Scientist: The target is a Bacillota HTH arsR-type domain-containing protein: MLEGVKIEALSRLFKVFGEPTRIKILWALNVHELCVLDICEVLDMTKSAVSHQLSTLKEAKLVKSRREGKEVYYSLDDEHVKEIFETGIVHVSHRCREGEKE

The starting nanobody, numbered sequentially, is: QVQLQESGGGLVQAGGSLRLSCAASGSDVYILLADWDRQAPGKQRELVATISYRGITNYADSVKGRFTISRDNAKNTVYLQMNSLKPEDTAVYYCNAHILDRGGGINEYWGQGTQVTVSS

The predicted pose of the binder on its target:
Amino acid sequence: MLEGVKIEALSRLFKVFGEPTRIKILWALNVHELCVLDICEVLDMTKSAVSHQLSTLKEAKLVKSRREGKEVYYSLDDEHVKEIFETGIVHVSHRCREGEKE
Amino acid sequence: QVQLQESGGGLVQAGGSLRLSCAASGSDVYILLADWDRQAPGKQRELVATISYRGITNYADSVKGRFTISRDNAKNTVYLQMNSLKPEDTAVYYCNAHILDRGGGINEYWGQGTQVTVSS
Repeated sequence: MLEGVKIEALSRLFKVFGEPTRIKILWALNVHELCVLDICEVLDMTKSAVSHQLSTLKEAKLVKSRREGKEVYYSLDDEHVKEIFETGIVHVSHRCREGEKE
Repeated sequence: QVQLQESGGGLVQAGGSLRLSCAASGSDVYILLADWDRQAPGKQRELVATISYRGITNYADSVKGRFTISRDNAKNTVYLQMNSLKPEDTAVYYCNAHILDRGGGINEYWGQGTQVTVSS
């Protein structure tokens, strides 16, 4: 019972990770926090699209937000999210090279 | 415009050492992921080492224990320290990086390559 709950939570986490637009957002946020307009500019996306993706990521606890005056800034939720992302991208670099031929 | 510049290649005797550098030009750029690849004449390109923004590394089996990839984020530079060099390490070494550029997003760049020749 408890093991099944953790398996589902982990599966859901990776499903949220597994969307290319969300990966790009997470990669930009890996450097430092950004507001919605900054993310729009960096990734050449509309405000609506970015806000939707950030809502999904926040619900999944992959990003967090803070308010400073009138601006809302987003960052990666915690150090575990940063480590998962970083390990994943390093792993894929090797497999992409090895799989390029077919 | 962002460019990658490799340096540090050359001719060295077997058992020797070289340090390669790969510097990203520009302000407000961040190297998100960097690789060193190499290609010897008549052989396929080989991924040698990888380093993430936060310093997670991986190495090809052929270089483990001899090569070390590192980075200096203040200088936007990635290094490959090559020790105990063998003639089999002779190749052109290429820097590859995914770089976050404030004005241009996240893009992949390649350097032009630097020759490493290890004599017996």

Colleague: All structures and binding effects here are computed, not measured.

Scientist: What happens with the binder's leucine 33 to serine in CDR1, plus tyrosine 53 to isoleucine and arginine 54 to glutamate in CDR2?

Colleague: Predicted affinity decreases sharply, and the mutant cannot be placed reliably. Originally, Leu33 lies against the target's Trp27 and Ile89, Tyr53 meets its Val31, and Arg54 hydrogen-bonds to its Asn30. Serine offers less hydrophobic surface, and glutamate may repel target Glu86, but these effects can't be separated.

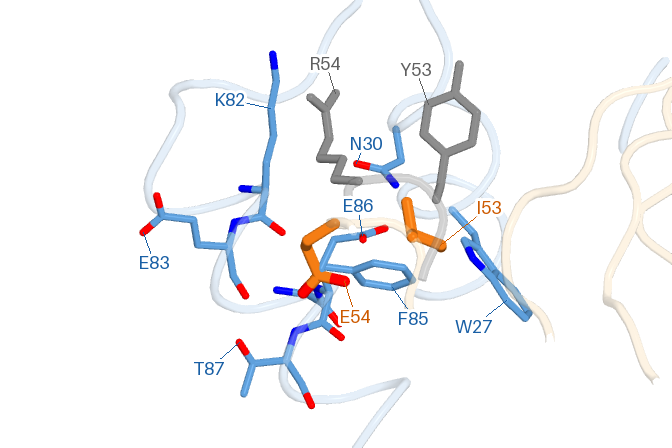
Arginine 54 to glutamate and tyrosine 53 to isoleucine, overlaid on the earlier pose near target Asn30 and Glu86, with old side chains gray, new ones orange and target residues blue. Here and below, any dashes link polar atoms that lie close in one sampled model; the text follows the consensus of the predictions, so the two can differ.

Scientist: And leucine 32 to valine in CDR1, with arginine 54 to glycine and isoleucine 56 to glutamine in CDR2?

Colleague: The modelled interaction gets much weaker, with no trustworthy pose. In the starting design, Leu32 contacts target Trp27, and Ile56 covers target Glu86 and Val90. Shorter or more polar replacements might loosen both patches, while glycine removes Arg54's side chain altogether.

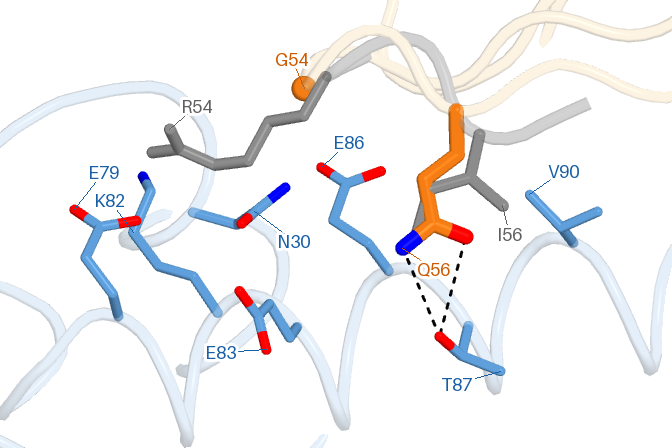
Arginine 54 to glycine and isoleucine 56 to glutamine, near target Asn30, Glu86 and Val90.

Scientist: What about serine 52 to valine, arginine 54 to lysine and isoleucine 56 to leucine, all in CDR2?

Colleague: That is computed to be unfavorable. Valine lacks Ser52's hydrogen bond to target Glu86, lysine loses Arg54's bonds to target Asn30, and Leu56 no longer reaches target Val90. Similar size or charge need not preserve contacts.

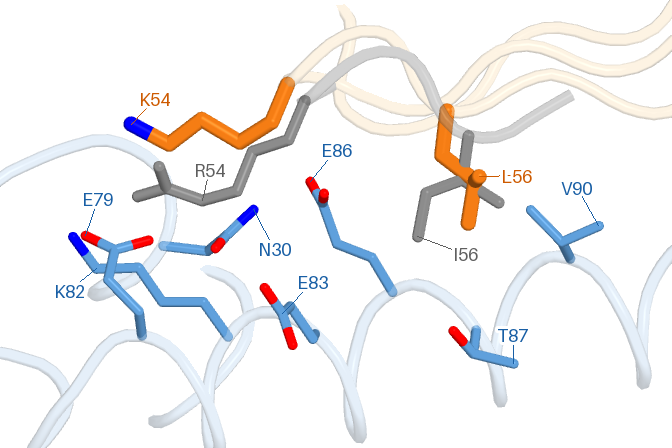
Arginine 54 to lysine and isoleucine 56 to leucine, near target Asn30, Glu86 and Val90.

Scientist: Serine 52 to tyrosine, with glycine 104 to alanine in CDR3?

Colleague: Predicted affinity drops steeply, leaving the binding position uncertain. Gly104 only grazes target Val42, whereas Ser52 sits against target Glu86, so crowding by the tyrosine ring is a plausible cause.

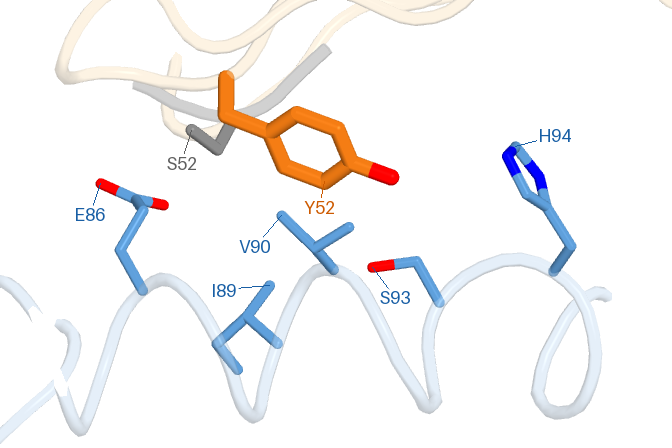
Serine 52 to tyrosine, near target Glu86, Ile89 and Val90.

Scientist: How about aspartate 35 to leucine in CDR1, arginine 54 to threonine, and isoleucine 106 to phenylalanine in CDR3?

Colleague: Together they are computed to be strongly unfavorable, and no dependable pose emerges. Leucine cannot keep Asp35's salt bridge to target Arg97. Threonine has less reach than Arg54, and phenylalanine adds bulk where Ile106 meets target Trp27. Any could contribute.

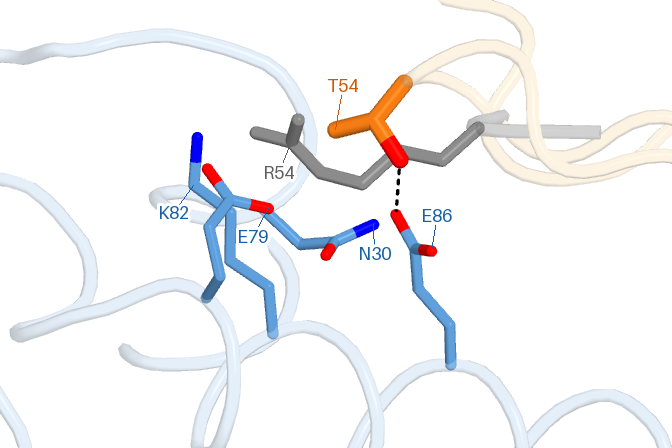
Arginine 54 to threonine, near target Asn30, Lys82 and Glu86.

Scientist: Asparagine 58 to serine in CDR2, with asparagine 96 to glutamate in CDR3?

Colleague: Predicted affinity is essentially unchanged, so the starting design remains the running best. Ser58 loses asparagine's hydrogen bond to target His94, while Glu96 turns a hydrogen bond with target Arg97 into a salt bridge. The effects may cancel.

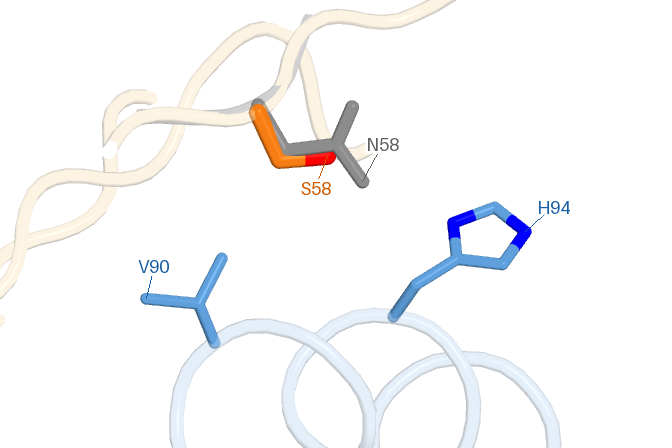
Asparagine 58 to serine, near target Val90 and His94.

Scientist: And tyrosine 53 to arginine with glycine 104 to serine?

Colleague: The modelled interaction holds steady. Arg53 loses a backbone hydrogen bond to target Glu86 but still touches target Val31, suggesting the ring is dispensable here. Ser104, like glycine, just brushes target Val42.

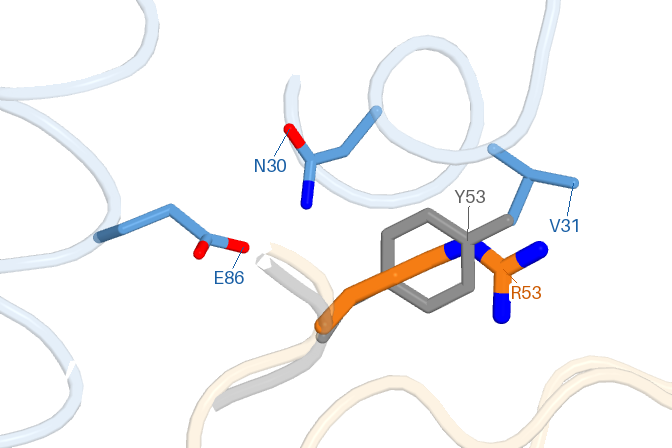
Tyrosine 53 to arginine, near target Asn30, Val31 and Glu86.

Scientist: Serine 52 to tyrosine, this time with isoleucine 106 to phenylalanine?

Colleague: Predicted affinity decreases greatly, without a reliable pose. Both put rings where smaller residues met the target, at its Glu86 and Trp27 respectively. Each also appeared in an earlier large loss, though never alone.

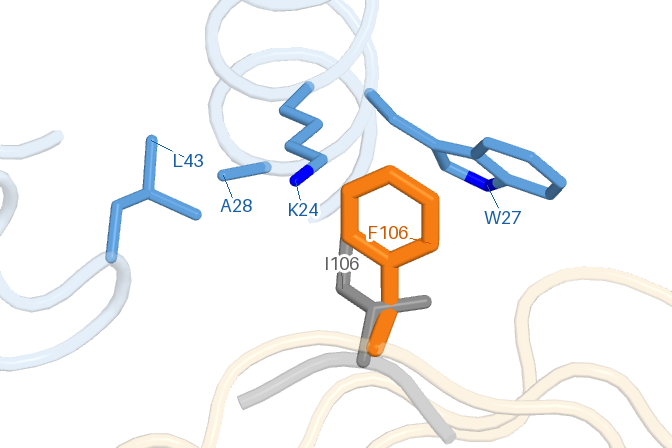
Isoleucine 106 to phenylalanine, near target Trp27, Ala28 and Leu43.

Scientist: What does asparagine 58 to serine do alongside arginine 102 to leucine in CDR3?

Colleague: The modelled interaction gets stronger, making this the running best. Arg102 only skimmed the target's Asp38, Glu41 and Val42, whereas leucine rests against its His32. Ser58 keeps the hydrogen bond to target His94 this time, and binder Leu32 gains target Val31. Added nonpolar contact may explain the gain.

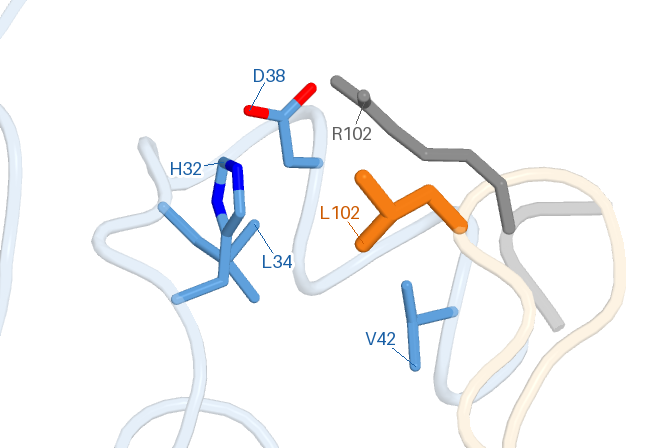
Arginine 102 to leucine, near target His32, Asp38 and Val42.

Scientist: From there, serine 52 to alanine and arginine 54 to histidine?

Colleague: The pair is computed to be neutral and isn't kept. Ala52 touches target Glu86 without serine's hydrogen bond. His54 gives up the salt bridge Arg54 makes with target Glu79 in this model, but bonds to target Asn30's backbone and avoids a like charge beside target Lys82.

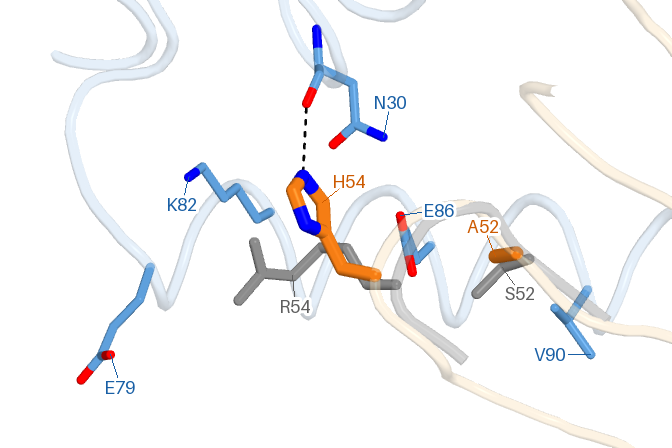
Arginine 54 to histidine and serine 52 to alanine, near target Asn30, Glu79, Lys82 and Glu86.

Scientist: Serine 52 to alanine with isoleucine 56 to threonine?

Colleague: Predicted affinity stays about level. Thr56 loses isoleucine's contact with target Thr87 but keeps target Val90 and adds hydrogen bonds to target Glu86, perhaps replacing the one lost with Ser52.

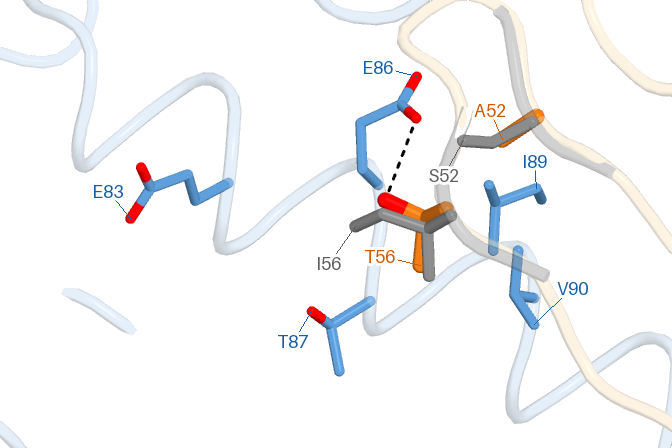
Isoleucine 56 to threonine and serine 52 to alanine, near target Glu86, Thr87 and Val90.

Scientist: Tyrosine 30 to serine in CDR1, tyrosine 53 to arginine and leucine 102 to arginine?

Colleague: The modelled interaction becomes far weaker. Tyr30 and Leu102 both contacted target His32, and neither replacement does, although Arg102 forms a salt bridge with target Asp38. Arg53 keeps tyrosine's contacts and was tolerated earlier, so uncovering that histidine seems the likelier cause.

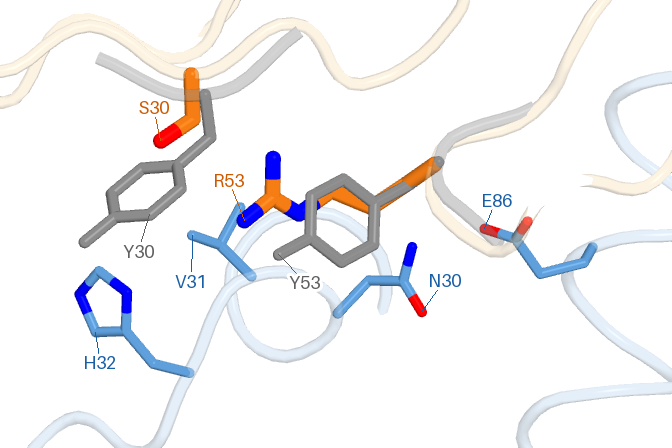
Tyrosine 53 to arginine and tyrosine 30 to serine, near target Val31, His32 and Glu86.

Scientist: And leucine 32 to tyrosine with tyrosine 53 to glutamate?

Colleague: This mutant is computed to be highly unfavorable. Tyr32 adds hydrogen bonds to the target backbone at Trp27 and Ala28, but binder Leu33 loses that tryptophan. Glu53 pairs with target Lys82, yet sits near negatively charged target Glu86 and loses its backbone bond there. Disturbed packing and repulsion may outweigh the additions.

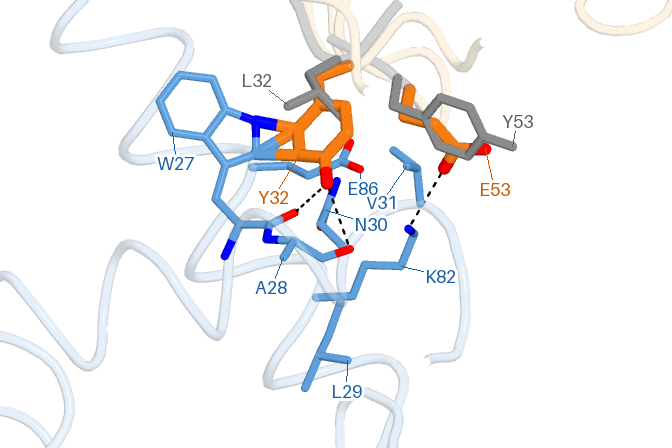
Leucine 32 to tyrosine and tyrosine 53 to glutamate, near target Trp27, Ala28, Lys82 and Glu86.

Scientist: Tyrosine 30 to phenylalanine with arginine 54 to histidine?

Colleague: There is little change in predicted affinity. Phe30 loses a hydrogen bond to target His32 but still covers it and target Val31, so the hydroxyl looks optional. His54 again trades the target's Glu79 for its Asn30 backbone.

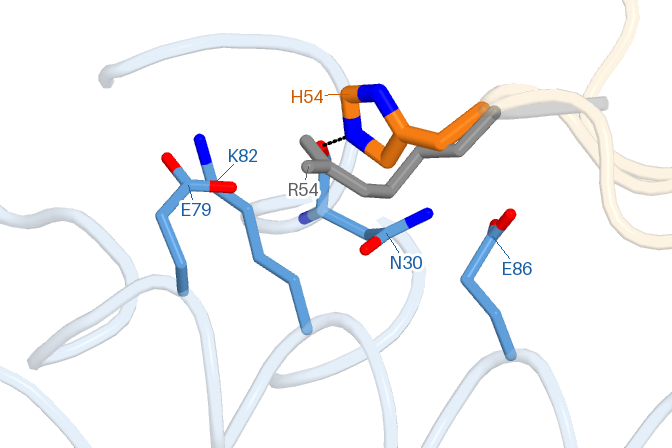
Arginine 54 to histidine, near target Asn30, Glu79 and Lys82.

Scientist: What about tyrosine 30 to lysine and leucine 32 to glutamate?

Colleague: The modelled interaction is about as strong as before. Lys30 still lies along the target's Val31 and His32, presumably using its long carbon chain. Glu32 keeps leucine's contacts and hydrogen-bonds to the target's Trp27 and Asn30, perhaps offsetting binder Leu33's lost contact with the tryptophan.

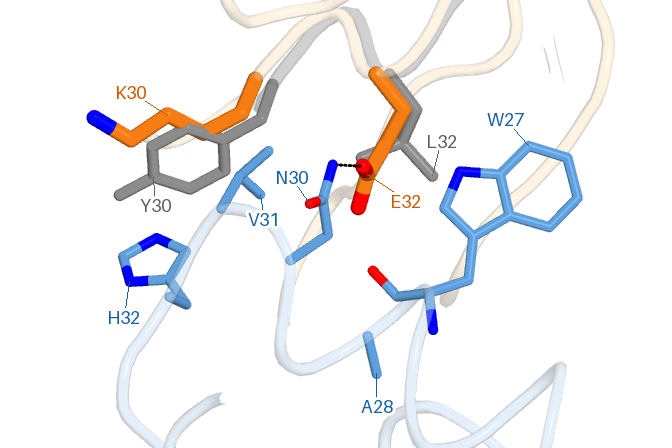
Leucine 32 to glutamate and tyrosine 30 to lysine, near target Trp27, Asn30 and His32.

Scientist: Tyrosine 53 to asparagine and tyrosine 59 to histidine, both in CDR2?

Colleague: Predicted affinity decreases. Asn53 retains the target's Val31 and Glu86, and position 59 stays marginal to its His94. Binder Ile106 loses target Trp27, but the local contacts offer no clear explanation.

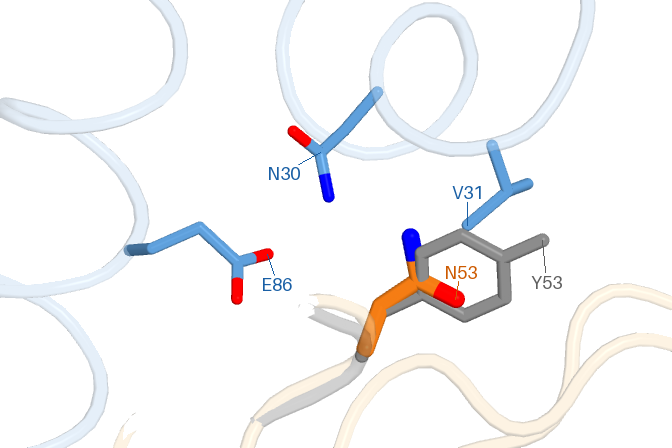
Tyrosine 53 to asparagine, near target Asn30, Val31 and Glu86.

Scientist: Leucine 32 to methionine with isoleucine 56 to threonine?

Colleague: This is computed to be favorable, and both mutations join the running best. Flexible Met32 keeps the target's Trp27 and Val31. Thr56 adds a hydrogen bond to target Glu86 while still touching target Val90, which suits that mixed polar and nonpolar surface. Threonine's earlier pairing was neutral, so it can't take sole credit.

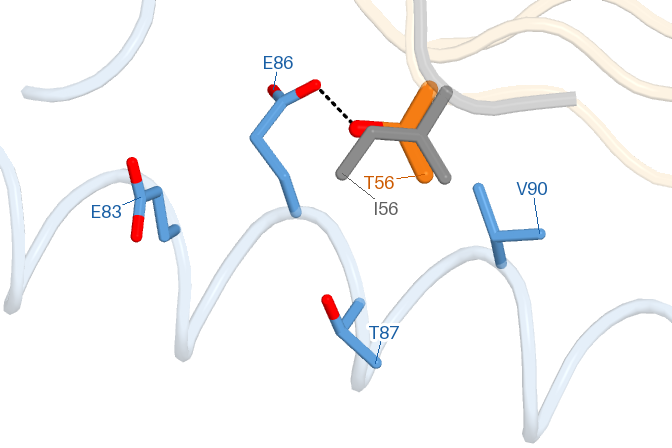
Isoleucine 56 to threonine, near target Glu86, Thr87 and Val90.

Scientist: Now serine 52 to alanine, arginine 54 to histidine and serine 58 to glycine?

Colleague: Predicted affinity increases, and all three enter the running best. Ala52 swaps a hydrogen bond for packing against target Glu86, which gains backbone bonds from binder Tyr53 and Thr56. His54 removes the like charge beside target Lys82. Ser58 had become peripheral, whereas Gly58 bonds through its backbone to target His94. The first two mutations were neutral together earlier, so glycine or the changed background may matter.

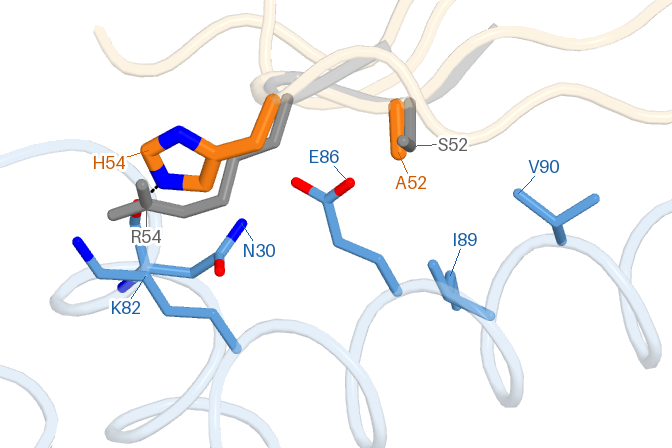
Arginine 54 to histidine and serine 52 to alanine, near target Asn30, Lys82 and Glu86.

Scientist: And methionine 32 to isoleucine, histidine 54 to arginine and threonine 56 to isoleucine?

Colleague: The modelled interaction gets much weaker. Ile32 keeps methionine's contacts, but Ile56 loses the hydrogen bonds to target Glu86. Arg54 adds a bond to target Asn30 while restoring positive charge beside target Lys82. The lost bonds and repulsion are plausible causes.

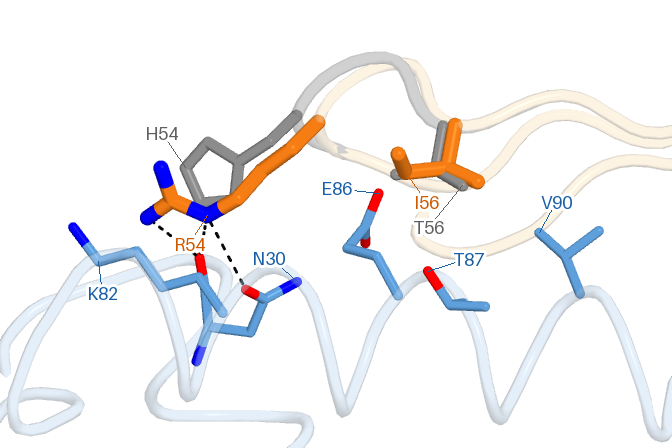
Histidine 54 to arginine and threonine 56 to isoleucine, near target Asn30, Lys82 and Glu86.

Scientist: Which design is best overall?

Colleague: The one carrying Met32, Ala52, His54, Thr56, Gly58 and Leu102. Its predicted affinity is far above the starting design's, and its interface is modelled confidently: QVQLQESGGGLVQAGGSLRLSCAASGSDVYIMLADWDRQAPGKQRELVATIAYHGTTGYADSVKGRFTISRDNAKNTVYLQMNSLKPEDTAVYYCNAHILDLGGGINEYWGQGTQVTVSS

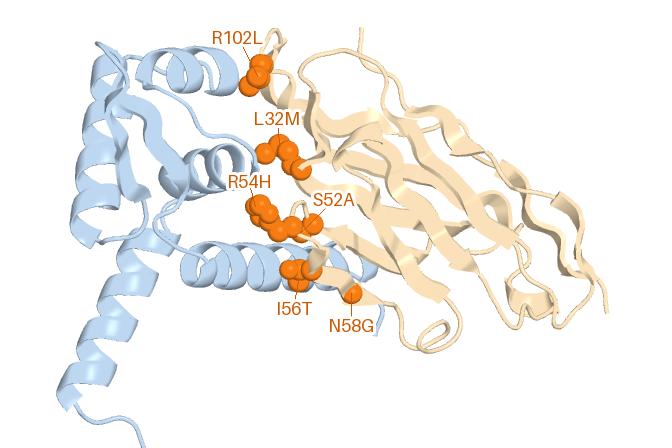
The final complex, with the target pale blue, the binder pale orange and side chains that differ from the start as orange spheres.

Scientist: So what does this target want from a binder?

Colleague: The predictions favor covering the target's Trp27, Val31 and His32 with hydrophobic surface, supplied by the binder's Tyr30, Met32, Leu33 and Leu102. Long charged side chains were tolerated at 30 and 32 in one mutant. Around the target's Glu86, Val90 and His94, they favor a compact CDR2: a small residue at 52, histidine at 54, hydrogen-bonding threonine at 56 and glycine at 58. Target Arg97 pairs with the binder's acidic Asp35, Asp37 and Glu108, though their importance wasn't isolated.

The predictions argue against rings at 52 or 106, glutamate at 53 or 54, removing the charge at 35, and leaving target His32 uncovered. Every mutation came with others, so these preferences are inferred from combinations.